# Reading an antibody interface with an ArsR family regulator

The target is an ArsR family transcriptional regulator from the TACK group, possibly a single domain of it: MSNSFLENPENEIEVLMGDIVRVLGLLLGRLWLSELCSEVSAFRTSLGRPQDFSEKDLKNAIKRLEDLKIVSVEEGLRATFGAPEQDFLVGLNVAVPIIEFLSKDEDVKRYRLLLKGS

The starting binder is an antibody Fv: VH: EVQLVESGGGLVQPGGSLRLSCAASGFTVKRYNIHWVRQAPGKGLEWVAYIYALLSVTDYADSVKGRFTISADTSKNTAYLQMNSLRAEDTAVYYCAREGDATPDNLGIQLAYWGQGTLVTVSS VL: DIQMTQSPSSLSASVGDRVTITCRASQDISSRLAWYQQKPGKAPKLLIYSASSLQSGVPSRFSGSGSGTDFTLTISSLQPEDFATYYCQQYNSTHYTFGQGTKVEIK

Modelled complex:
């Protein structure tokens, strides 16, 4: 089974879908929605790429990933310095095809080296 | 079985307001994009708005932005279209529609399920 | 917004005829195009998605083709129940747009 947006994205939402999967796979498998925007921006910036997407674009990409059952979205309370805030936990559903793709992906390999250099 | 039932249409004067309802069954409104599409008498289809209630995503056609508000009550499994500052050109049958089911080869963004429509007439 | 232009606006045909309707997008939409059938007083019904994929329950006499900007809906042998108005619709952007429709009438 091919997840064509990972290899051959056809538009900016599909590129963003691929970036979200890579970031989730790299960083812990799960991120709060409020954190995910900045982490995808950092991923793109570290790879020398444009970071011009909106929060609406990110949410649209997450919707499509959940439709494909590649991610799960759950409501929750995120700890803050003040009162806990309502947020959404976005988690990568672990599946063999996704793991195999990520293990060979050049963007993941490059970014992983950058993370180790920190 | 996926079903969508619109209600709330009627006669209203220009400048007035009306709220349409789209009652859904067979799926959870919260997790699907729900669209409104309208059709003026004798005319073609025009997309109006959509909502993805889980993450509070909405968008509107330019012709209605600022006047119409799409919302959902997930406890009632119902989407709504609040129409304010109505004009004669808003006269139409209003349909709600749900996107199709996604597969690895198809994101399912096409409008696979439609309600029967509800008529809104804006007239003096 | 992406503009969708259908041709012809209407046509007359007899049962058994091969009918072809075209749709042109104002920009490349890849294969993100759907075709709908609408009968008077009824909601639209999805026929074709992804330009060429047949929706479940739709007769095989309906077929779609094209990618990029030029698309075609074909009814290989028109049946009495196929007299209706047909719409194309792009879903390449979140602002969906429809063609103006093609009315297929009995000759």
């Amino acid at each position: 089974m091919s997840n064509s947006f990972l290899e051959n994205p056809e538009n900016e939402i599909e590129v963003l879908m691929g970036d979200i999967v890579r970031v989730l796979g790299l960083l812990l498998g799960r991120l709060w929605l409020s954190e995910l925007c900045s982490e995808v921006s950092a991923f793109r910036t570290s790879l020398g790429r444009p970071q011009d997407f909106s929060e609406k674009d990110l949410k649209n990409a997450i919707k499509r990933l959940e439709d494909l059952k590649i991610v799960s979205v759950e409501e929750g309370l995120r700890a803050t310095f003040g009162a806990p805030e309502q947020d959404f936990l976005v988690g990568l559903n672990v599946a063999v095809p996704i793991i195999e793709f990520l293990s060979k992906d050049e963007d993941v390999k490059r970014y992983r080296l950058l993370l180790k250099g920190s | 079985e996926v079903q969508l039932v619109e209600s709330g249409g009627g006669l209203v004067q220009p400048g007035g307001s009306l709220r349409l309802s789209c009652a859904a069954s067979g799926f959870t409104v919260k997790r699907y994009n729900i669209h409104w599409v309208r059709q003026a008498p004798g005319k073609g289809l025009e997309w109006v708005a959509y909502i993805y209630a889980l993450l509070s995503v909405t968008d509107y056609a330019d012709s209605v932005k600022g006047r119409f508000t799409i919302s959902a009550d997930t406890s009632k499994n119902t989407a709504y279209l609040q129409m304010n500052s109505l004009r004669a050109e808003d006269t139409a049958v209003y349909y709600c529609a749900r996107e199709g089911d996604a597969t690895p080869d198809n994101l399912g963004i096409q409008l696979a399920y439609w309600g029967q429509g509800t008529l809104v007439t804006v007239s003096s | 917004d992406i503009q969708m232009t259908q041709s012809p606006s209407s046509l007359s045909a007899s049962v058994g005829d091969r009918v072809t309707i075209t749709c042109r997008a104002s920009q490349d939409i890849s294969s993100r195009l759907a075709w709908y059938q609408q009968k008077p007083g009824k909601a639209p019904k999805l026929l074709i998605y992804s330009a060429s994929s047949l929706q479940s329950g739709v007769p095989s006499r309906f077929s779609g083709s094209g990618s990029g900007t030029d698309f075609t809906l074909t009814i290989s042998s028109l049946q009495p129940e196929d007299f209706a108005t047909y719409y194309c619709q792009q879903y390449n952007s979140t602002h969906y747009t429809f063609g103006q429709g093609t009315k297929v009438e009995i000759k």

Binder residues are marked VH or VL and numbered sequentially along each chain. The VH CDR-H1 and CDR-H2 loops meet the target's helical stretch from Lys56 to Glu66 and its strand residues Val73, Glu75 and Phe88. CDR-H3 covers target Arg64, Asp67 and Leu68, while VL faces target Glu10, Asn11 and Glu14. All structures and binding changes here are computed, not measured.

## Around the helix and the N-terminal region

What happens with VH p.Leu55Gly/p.Ala102Leu and VL p.Ser30Thr/p.Arg32Lys? VH Leu55 rests against target Lys59, Ile62 and Phe88, and VH Ala102 against Asp67. VL Ser30 hydrogen-bonds to target Glu10, and VL Arg32 pairs with Glu10 and Glu14.

Predicted binding is far weaker, and the variant cannot be placed reliably. Glycine probably leaves a hydrophobic patch uncovered, although any of the four substitutions could contribute.

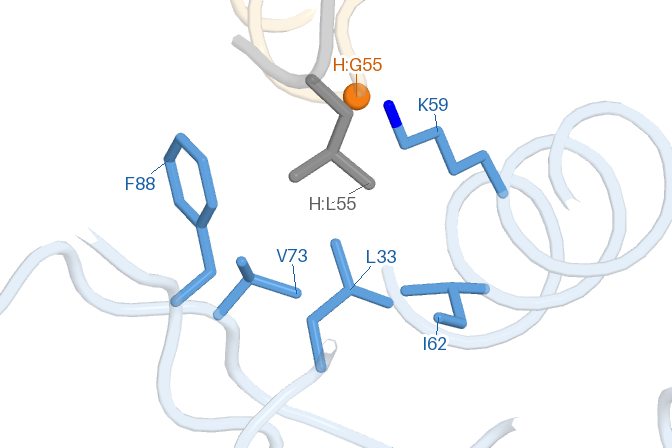
VH p.Leu55Gly is laid onto the earlier pose, with the old side chain gray, the new residue orange, and target residues including Ile62 and Phe88 blue. Only one of the repeated predictions is pictured each time, with dashes for its possible hydrogen bonds; a bond that most other predictions lack is treated as absent in the text.

How does VH p.Leu107Gln with VL p.Asn92Tyr fare? VH Leu107 leans on target Leu68, and VL Asn92 grazes target Asn11.

The calculation favors this variant, which becomes the best design so far. VH Gln107 keeps the Leu68 contact and hydrogen-bonds to target Glu14, while VL Tyr92 lies against Asn11 and bonds to it through its backbone. Either gain could explain the result.

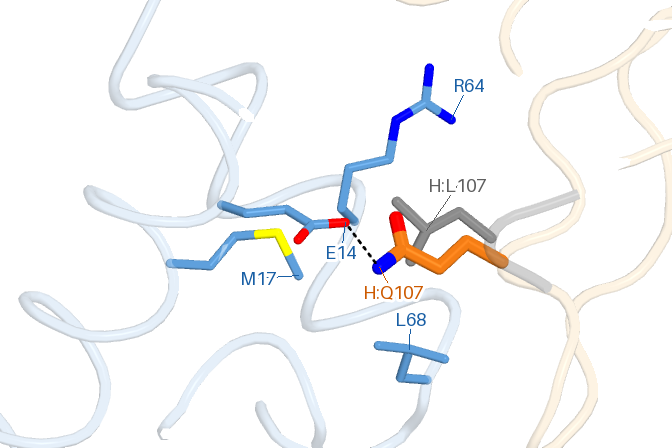
VH p.Leu107Gln is shown with target Glu14 and Leu68.

What follows from VH p.Tyr32Ile/p.Leu54Ser/p.Val57Thr and VL p.Ser30Asp? VH Tyr32 brushes target Lys63, VH Leu54 covers Val73 and Phe88, VH Val57 meets Lys56 and Lys59, and VL Ser30 bonds to Glu10.

The combination is strongly disfavored by the calculation. VH Ile32 has no stable partner, VH Ser54 and Thr57 scarcely reach the target, and VL Tyr92 loses its hydrogen bond. VL Asp30 also puts a negative charge beside target Glu10, so repulsion may compound the thinner packing.

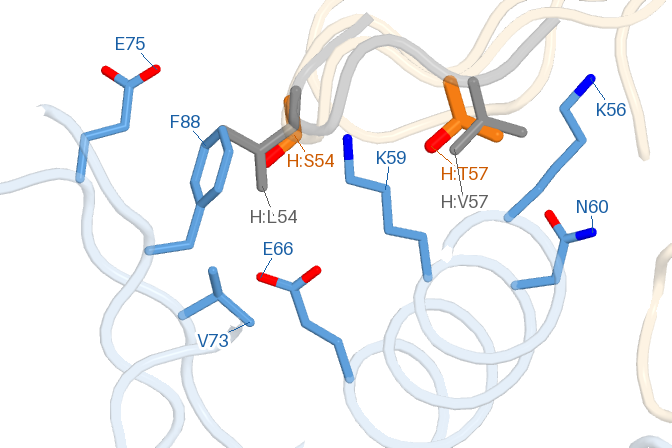
VH p.Leu54Ser/p.Val57Thr appears with target Lys56, Lys59, Val73 and Phe88.

Where does VH p.Gln107Leu/p.Gln110Trp lead? VH Gln107 contacts target Glu14 and Leu68, whereas VH Gln110 has no lasting contact.

Predicted binding falls sharply. VH Leu107 lies against target Arg64 and Leu68 but cannot bond to Glu14, and VH Trp110 finds no partner. The missing bond may matter here, though the contacts hardly explain so large a drop.

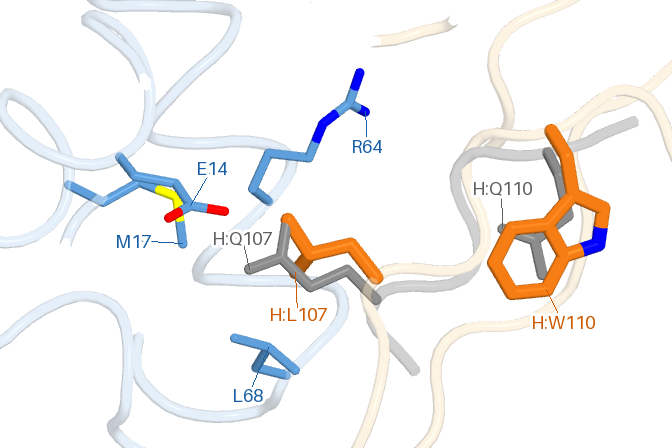
VH p.Gln107Leu/p.Gln110Trp is drawn with target Glu14, Arg64 and Leu68.

What about VH p.Leu54Val/p.Gln107Trp? This shortens the side chain on target Val73 and Phe88 and enlarges the one at Glu14 and Leu68.

The calculation heavily disfavors it and yields no trustworthy pose. Valine may fall short of the strands, or tryptophan may crowd its site.

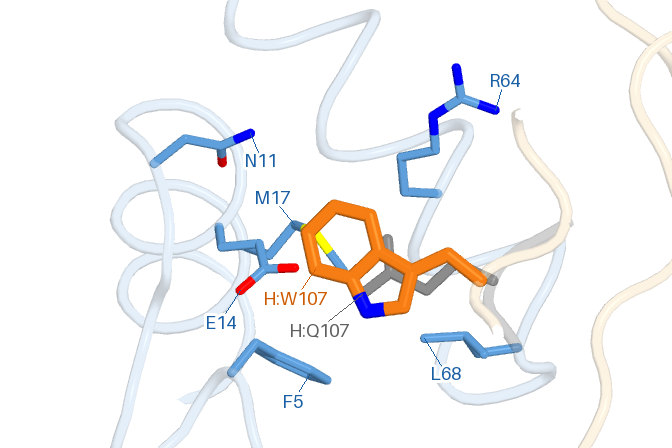
VH p.Gln107Trp is overlaid on the earlier pose near target Glu14, Met17 and Leu68.

How does the interface respond to VH p.Tyr52Trp/p.Gln107Lys? VH Tyr52 lies along target Lys63 and hydrogen-bonds to Glu66, while VH Gln107 bonds to Glu14.

Predicted binding is much weaker. VH Trp52 touches target Ile62 and Lys63 without the Glu66 bond, and VH Lys107 makes no steady contact despite the nearby acid. VH Leu55 also loses Ile62 and VL Tyr92 its Asn11 bond, suggesting a wider disturbance.

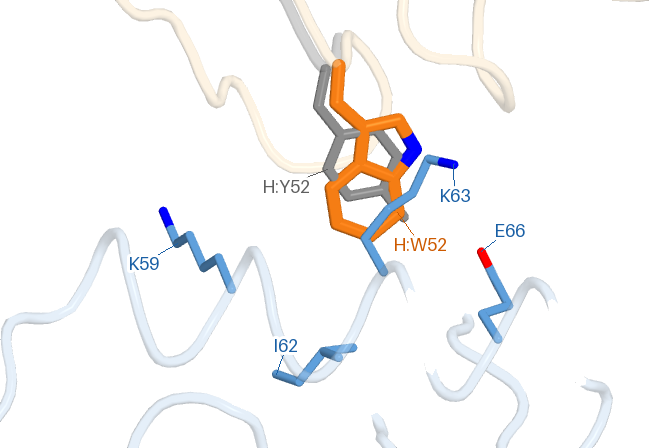
VH p.Tyr52Trp is seen with target Ile62, Lys63 and Glu66.

## The charged helix face and neighboring strands

What does VH p.Tyr52Ile/p.Leu54Asn do? It replaces the tyrosine at target Lys63 and Glu66 and the leucine over Val73 and Phe88.

Predicted binding is essentially unchanged, and the pair is not kept. VH Ile52 meets target Asn60 and Lys63, and VH Asn54 takes over the Glu66 bond. These and further contacts with Lys63 may offset the lost strand packing and a broken salt bridge between VH Lys30 and target Glu75.

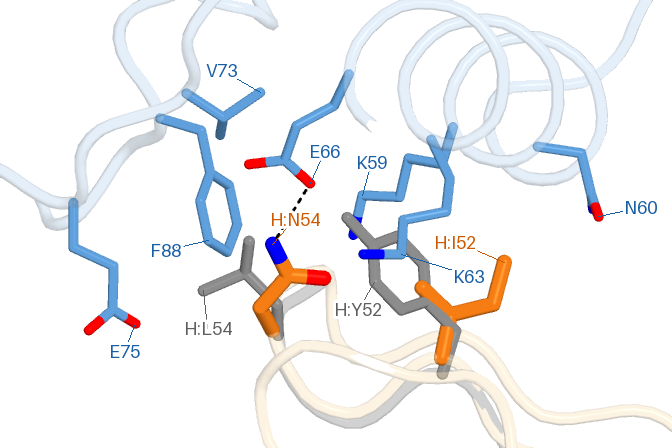
VH p.Tyr52Ile/p.Leu54Asn is shown with target Asn60, Lys63 and Glu66.

How is VH p.Asn33Asp/p.Glu99Trp received? VH Asn33 skims target Lys63 and Arg64, and VH Glu99 forms a salt bridge with Arg64 while sitting near the like-charged Asp67.

It is greatly disfavored by the calculation, with no dependable pose. Losing the bridge and adding bulk plausibly cost more than relieving the repulsion gains, though the aspartate's effect cannot be separated.

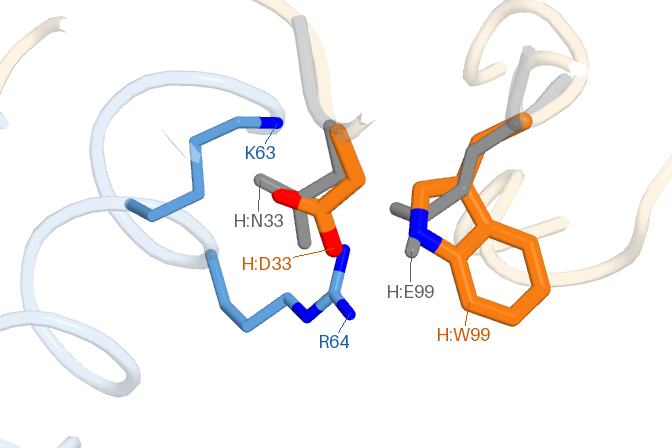
VH p.Asn33Asp/p.Glu99Trp is placed on the earlier pose beside target Lys63 and Arg64.

What comes of VH p.Leu54Phe/p.Gln107Asn? The leucine touches target Val73 and Phe88, and the glutamine reaches Glu14 and Leu68.

The calculation finds little difference, so the best design so far stands. VH Phe54 adds target Glu75 to its contacts, the shorter VH Asn107 disengages, and VH Leu55 loses Ile62. Gains and losses may cancel.

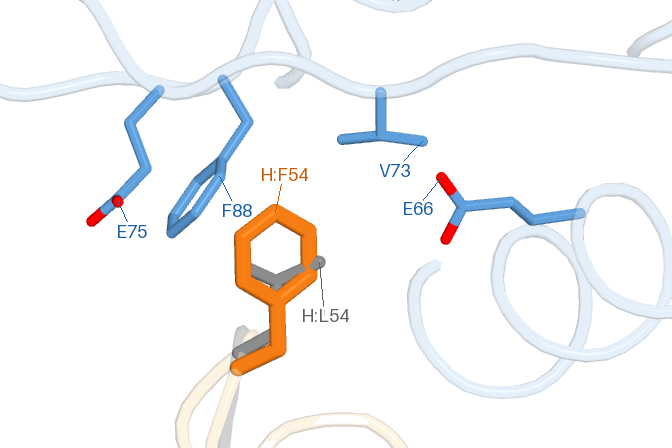
VH p.Leu54Phe appears with target Val73, Glu75 and Phe88.

## The patches around Phe88 and Leu68

What is the effect of VH p.Leu55Ile/p.Pro104Ile? VH Leu55 nestles among target Lys59, Ile62 and Phe88, and the VH Pro104 backbone bonds to target Ser2.

Predicted binding drops steeply, and the pose is uncertain. Branching nearer the backbone may fit the patch poorly, or removing proline may loosen CDR-H3.

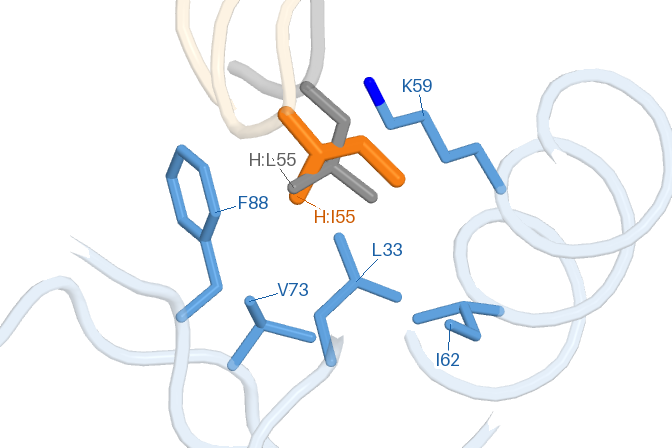
VH p.Leu55Ile is drawn with target Lys59, Ile62 and Phe88.

How do VH p.Tyr32Ser/p.Gln107Leu/p.Gln110Tyr and VL p.Tyr92Phe play out? VH Tyr32 grazes target Lys63, VH Gln107 meets Glu14 and Leu68, VH Gln110 is unengaged, and VL Tyr92 holds Asn11.

Predicted binding is weaker. VH Ser32 and Tyr110 change little in contact, VH Leu107 retains only Leu68, and VL Phe92 merely brushes target Glu10 and Asn11. The lost bonds to Glu14 and Asn11 are a likely cause.

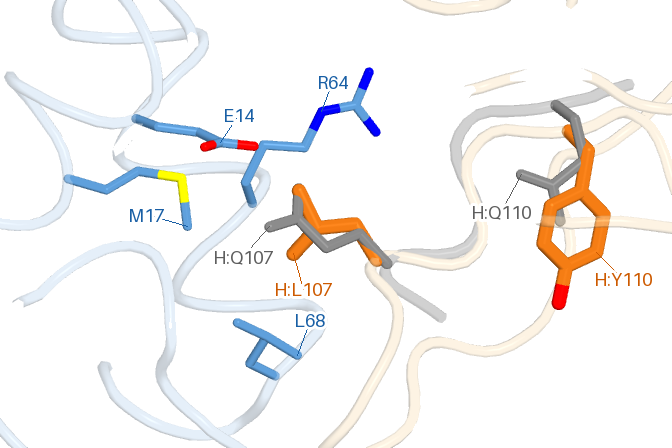
VH p.Gln107Leu/p.Gln110Tyr is shown with target Glu14 and Leu68.

What does the calculation make of VH p.Leu55Phe/p.Val57Thr? The leucine contacts target Lys59, Ile62 and Phe88, and the valine Lys56 and Lys59.

It favors the pair, and both are carried forward. VH Phe55 keeps leucine's partners and extends to target Leu33 and Val73, although VH Leu54 leaves Val73. VH Thr57 sits much as valine does. Fuller coverage of the hydrophobic patch is the likeliest explanation, but neither substitution is tested alone.

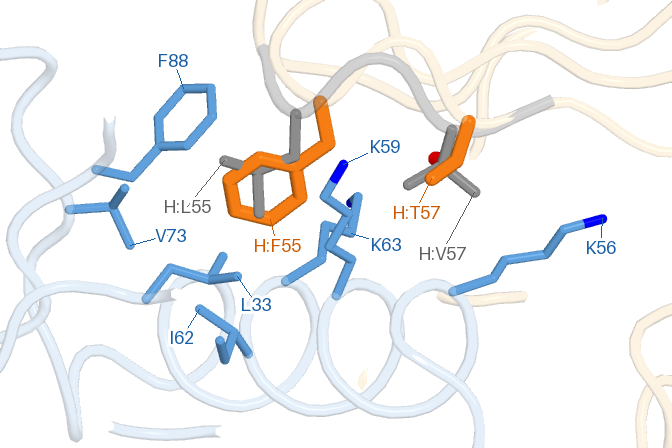
VH p.Leu55Phe/p.Val57Thr appears with target Leu33, Lys56, Ile62, Val73 and Phe88.

What happens when VH p.Asn106Arg/p.Gln107Leu/p.Gln110Trp joins VL p.Arg32Lys? VH Asn106 and Gln110 lack steady partners, VH Gln107 meets target Glu14 and Leu68, and VL Arg32 bridges Glu10 and Glu14.

Predicted binding is stronger, and all four enter the best design so far. VH Arg106 grazes target Leu68, VH Leu107 covers Arg64 and Leu68, VH Trp110 stays unengaged, and VL Lys32 preserves both salt bridges. The contacts do not explain the gain. Since VH p.Gln107Leu/p.Gln110Trp is disfavored in the earlier calculation, the accompanying substitutions or the altered CDR-H2 presumably matter.

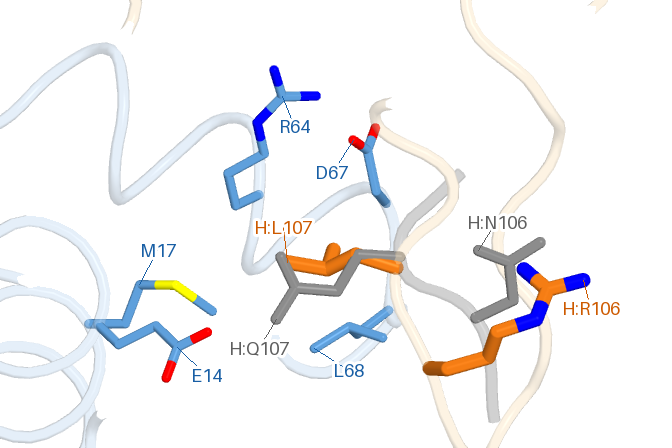
VH p.Asn106Arg/p.Gln107Leu is seen with target Arg64, Asp67 and Leu68.

How does VH p.Phe55Gln with VL p.Tyr92His compare? VH Phe55 spans the target's hydrophobic patch, and VL Tyr92 lies against and bonds to Asn11.

This variant is strongly disfavored by the calculation and has no convincing pose. A polar amide probably suits the patch poorly, and histidine may weaken the Asn11 contact.

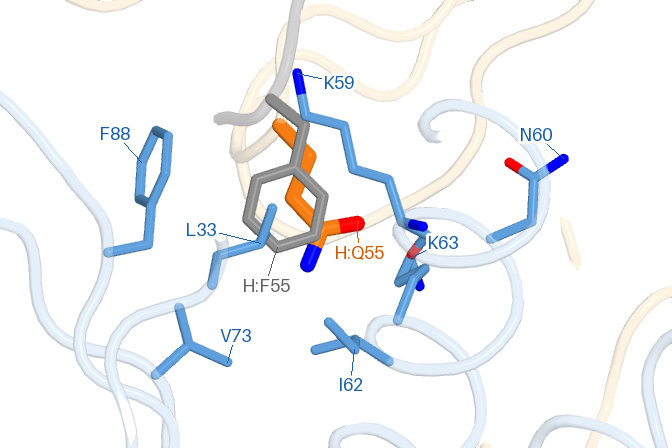
VH p.Phe55Gln is superimposed on the earlier pose near target Leu33, Ile62 and Phe88.

What results from VH p.Arg31Lys/p.Leu107Phe? VH Arg31 pairs with target Glu66 and bonds to the Val73 backbone, while VH Leu107 covers Arg64 and Leu68.

Predicted binding weakens. VH Phe107 additionally reaches target Glu14 and Met17, but VH Lys31 keeps only the salt bridge, and VH Pro104 loses its bond to the target Ser2 backbone. The extra packing may not repay those hydrogen bonds.

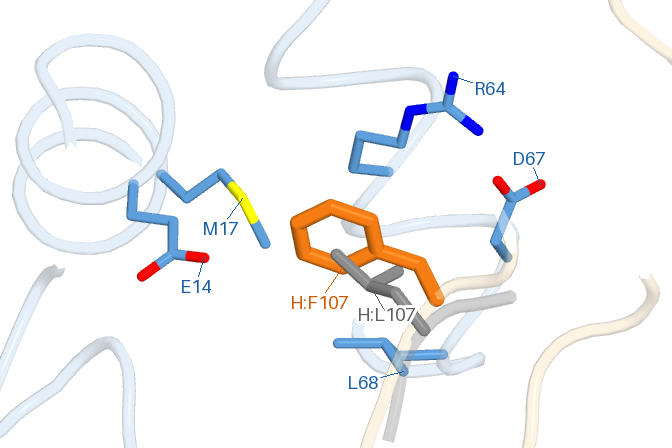
VH p.Leu107Phe is drawn with target Glu14, Met17, Arg64 and Leu68.

What about VH p.Phe55Tyr/p.Asp59Trp? VH Phe55 touches target Leu33, Lys59, Ile62, Val73 and Phe88, whereas VH Asp59 only skims Lys56.

Predicted binding is far weaker. VH Tyr55 loses Leu33 and Ile62, VH Trp59 settles against target Lys56 and Asn60, and VH Tyr50 loses its Asn60 bond. The added hydroxyl may resist burial, or the tryptophan may disturb its neighbors.

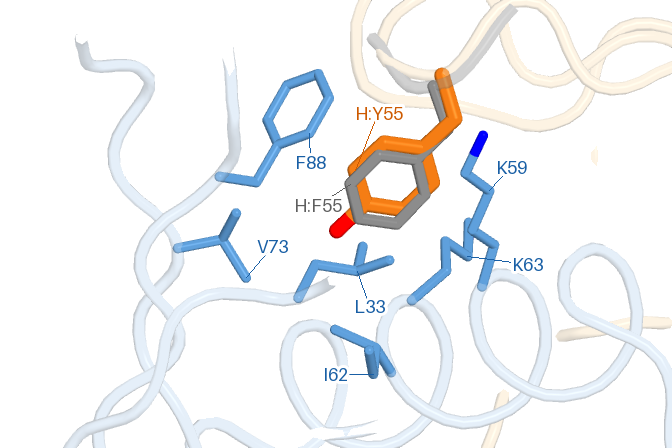
VH p.Phe55Tyr is shown with target Leu33, Ile62, Val73 and Phe88.

## The whole interface

The best design overall carries VH p.Leu55Phe/p.Val57Thr/p.Asn106Arg/p.Gln110Trp and VL p.Arg32Lys/p.Asn92Tyr. Its interface is confidently modelled, and its predicted binding is far stronger than the starting design's.

Its sequence is: VH: EVQLVESGGGLVQPGGSLRLSCAASGFTVKRYNIHWVRQAPGKGLEWVAYIYALFSTTDYADSVKGRFTISADTSKNTAYLQMNSLRAEDTAVYYCAREGDATPDRLGIWLAYWGQGTLVTVSS VL: DIQMTQSPSSLSASVGDRVTITCRASQDISSKLAWYQQKPGKAPKLLIYSASSLQSGVPSRFSGSGSGTDFTLTISSLQPEDFATYYCQQYYSTHYTFGQGTKVEIK

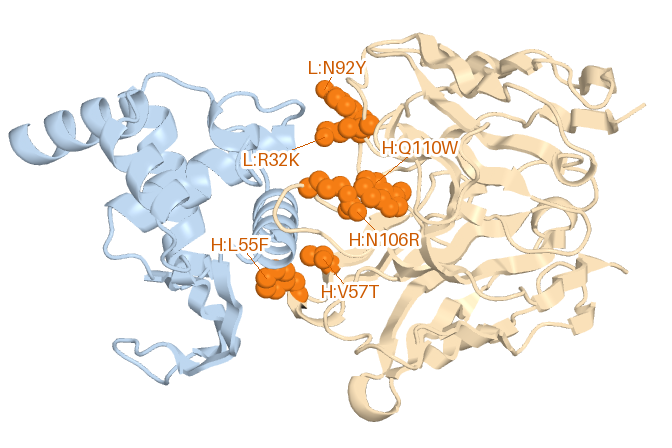
The final complex shows the target in pale blue, the binder in pale orange and the changed side chains as orange spheres.

The predictions favor phenylalanine at VH 55, covering target Leu33, Ile62, Val73 and Phe88, and tyrosine at VL 92 against target Asn11. The favored designs surround these with complementary charges: VH Lys30 for target Glu75, VH Arg31 for Glu66, VH Glu99 for Arg64, and a positive side chain at VL 32 for Glu10 and Glu14. They also keep VH Pro104 by target Ser2. VH 107 suits leucine or glutamine depending on context, and VH 52 and 54 tolerate some change when other contacts compensate.

Because substitutions come in groups, the warnings are inferences. The predictions argue against glycine, isoleucine or polar groups at VH 55, an acid facing target Glu10, large rings at VH 99 or 107, and trading backbone hydrogen bonds for bulk.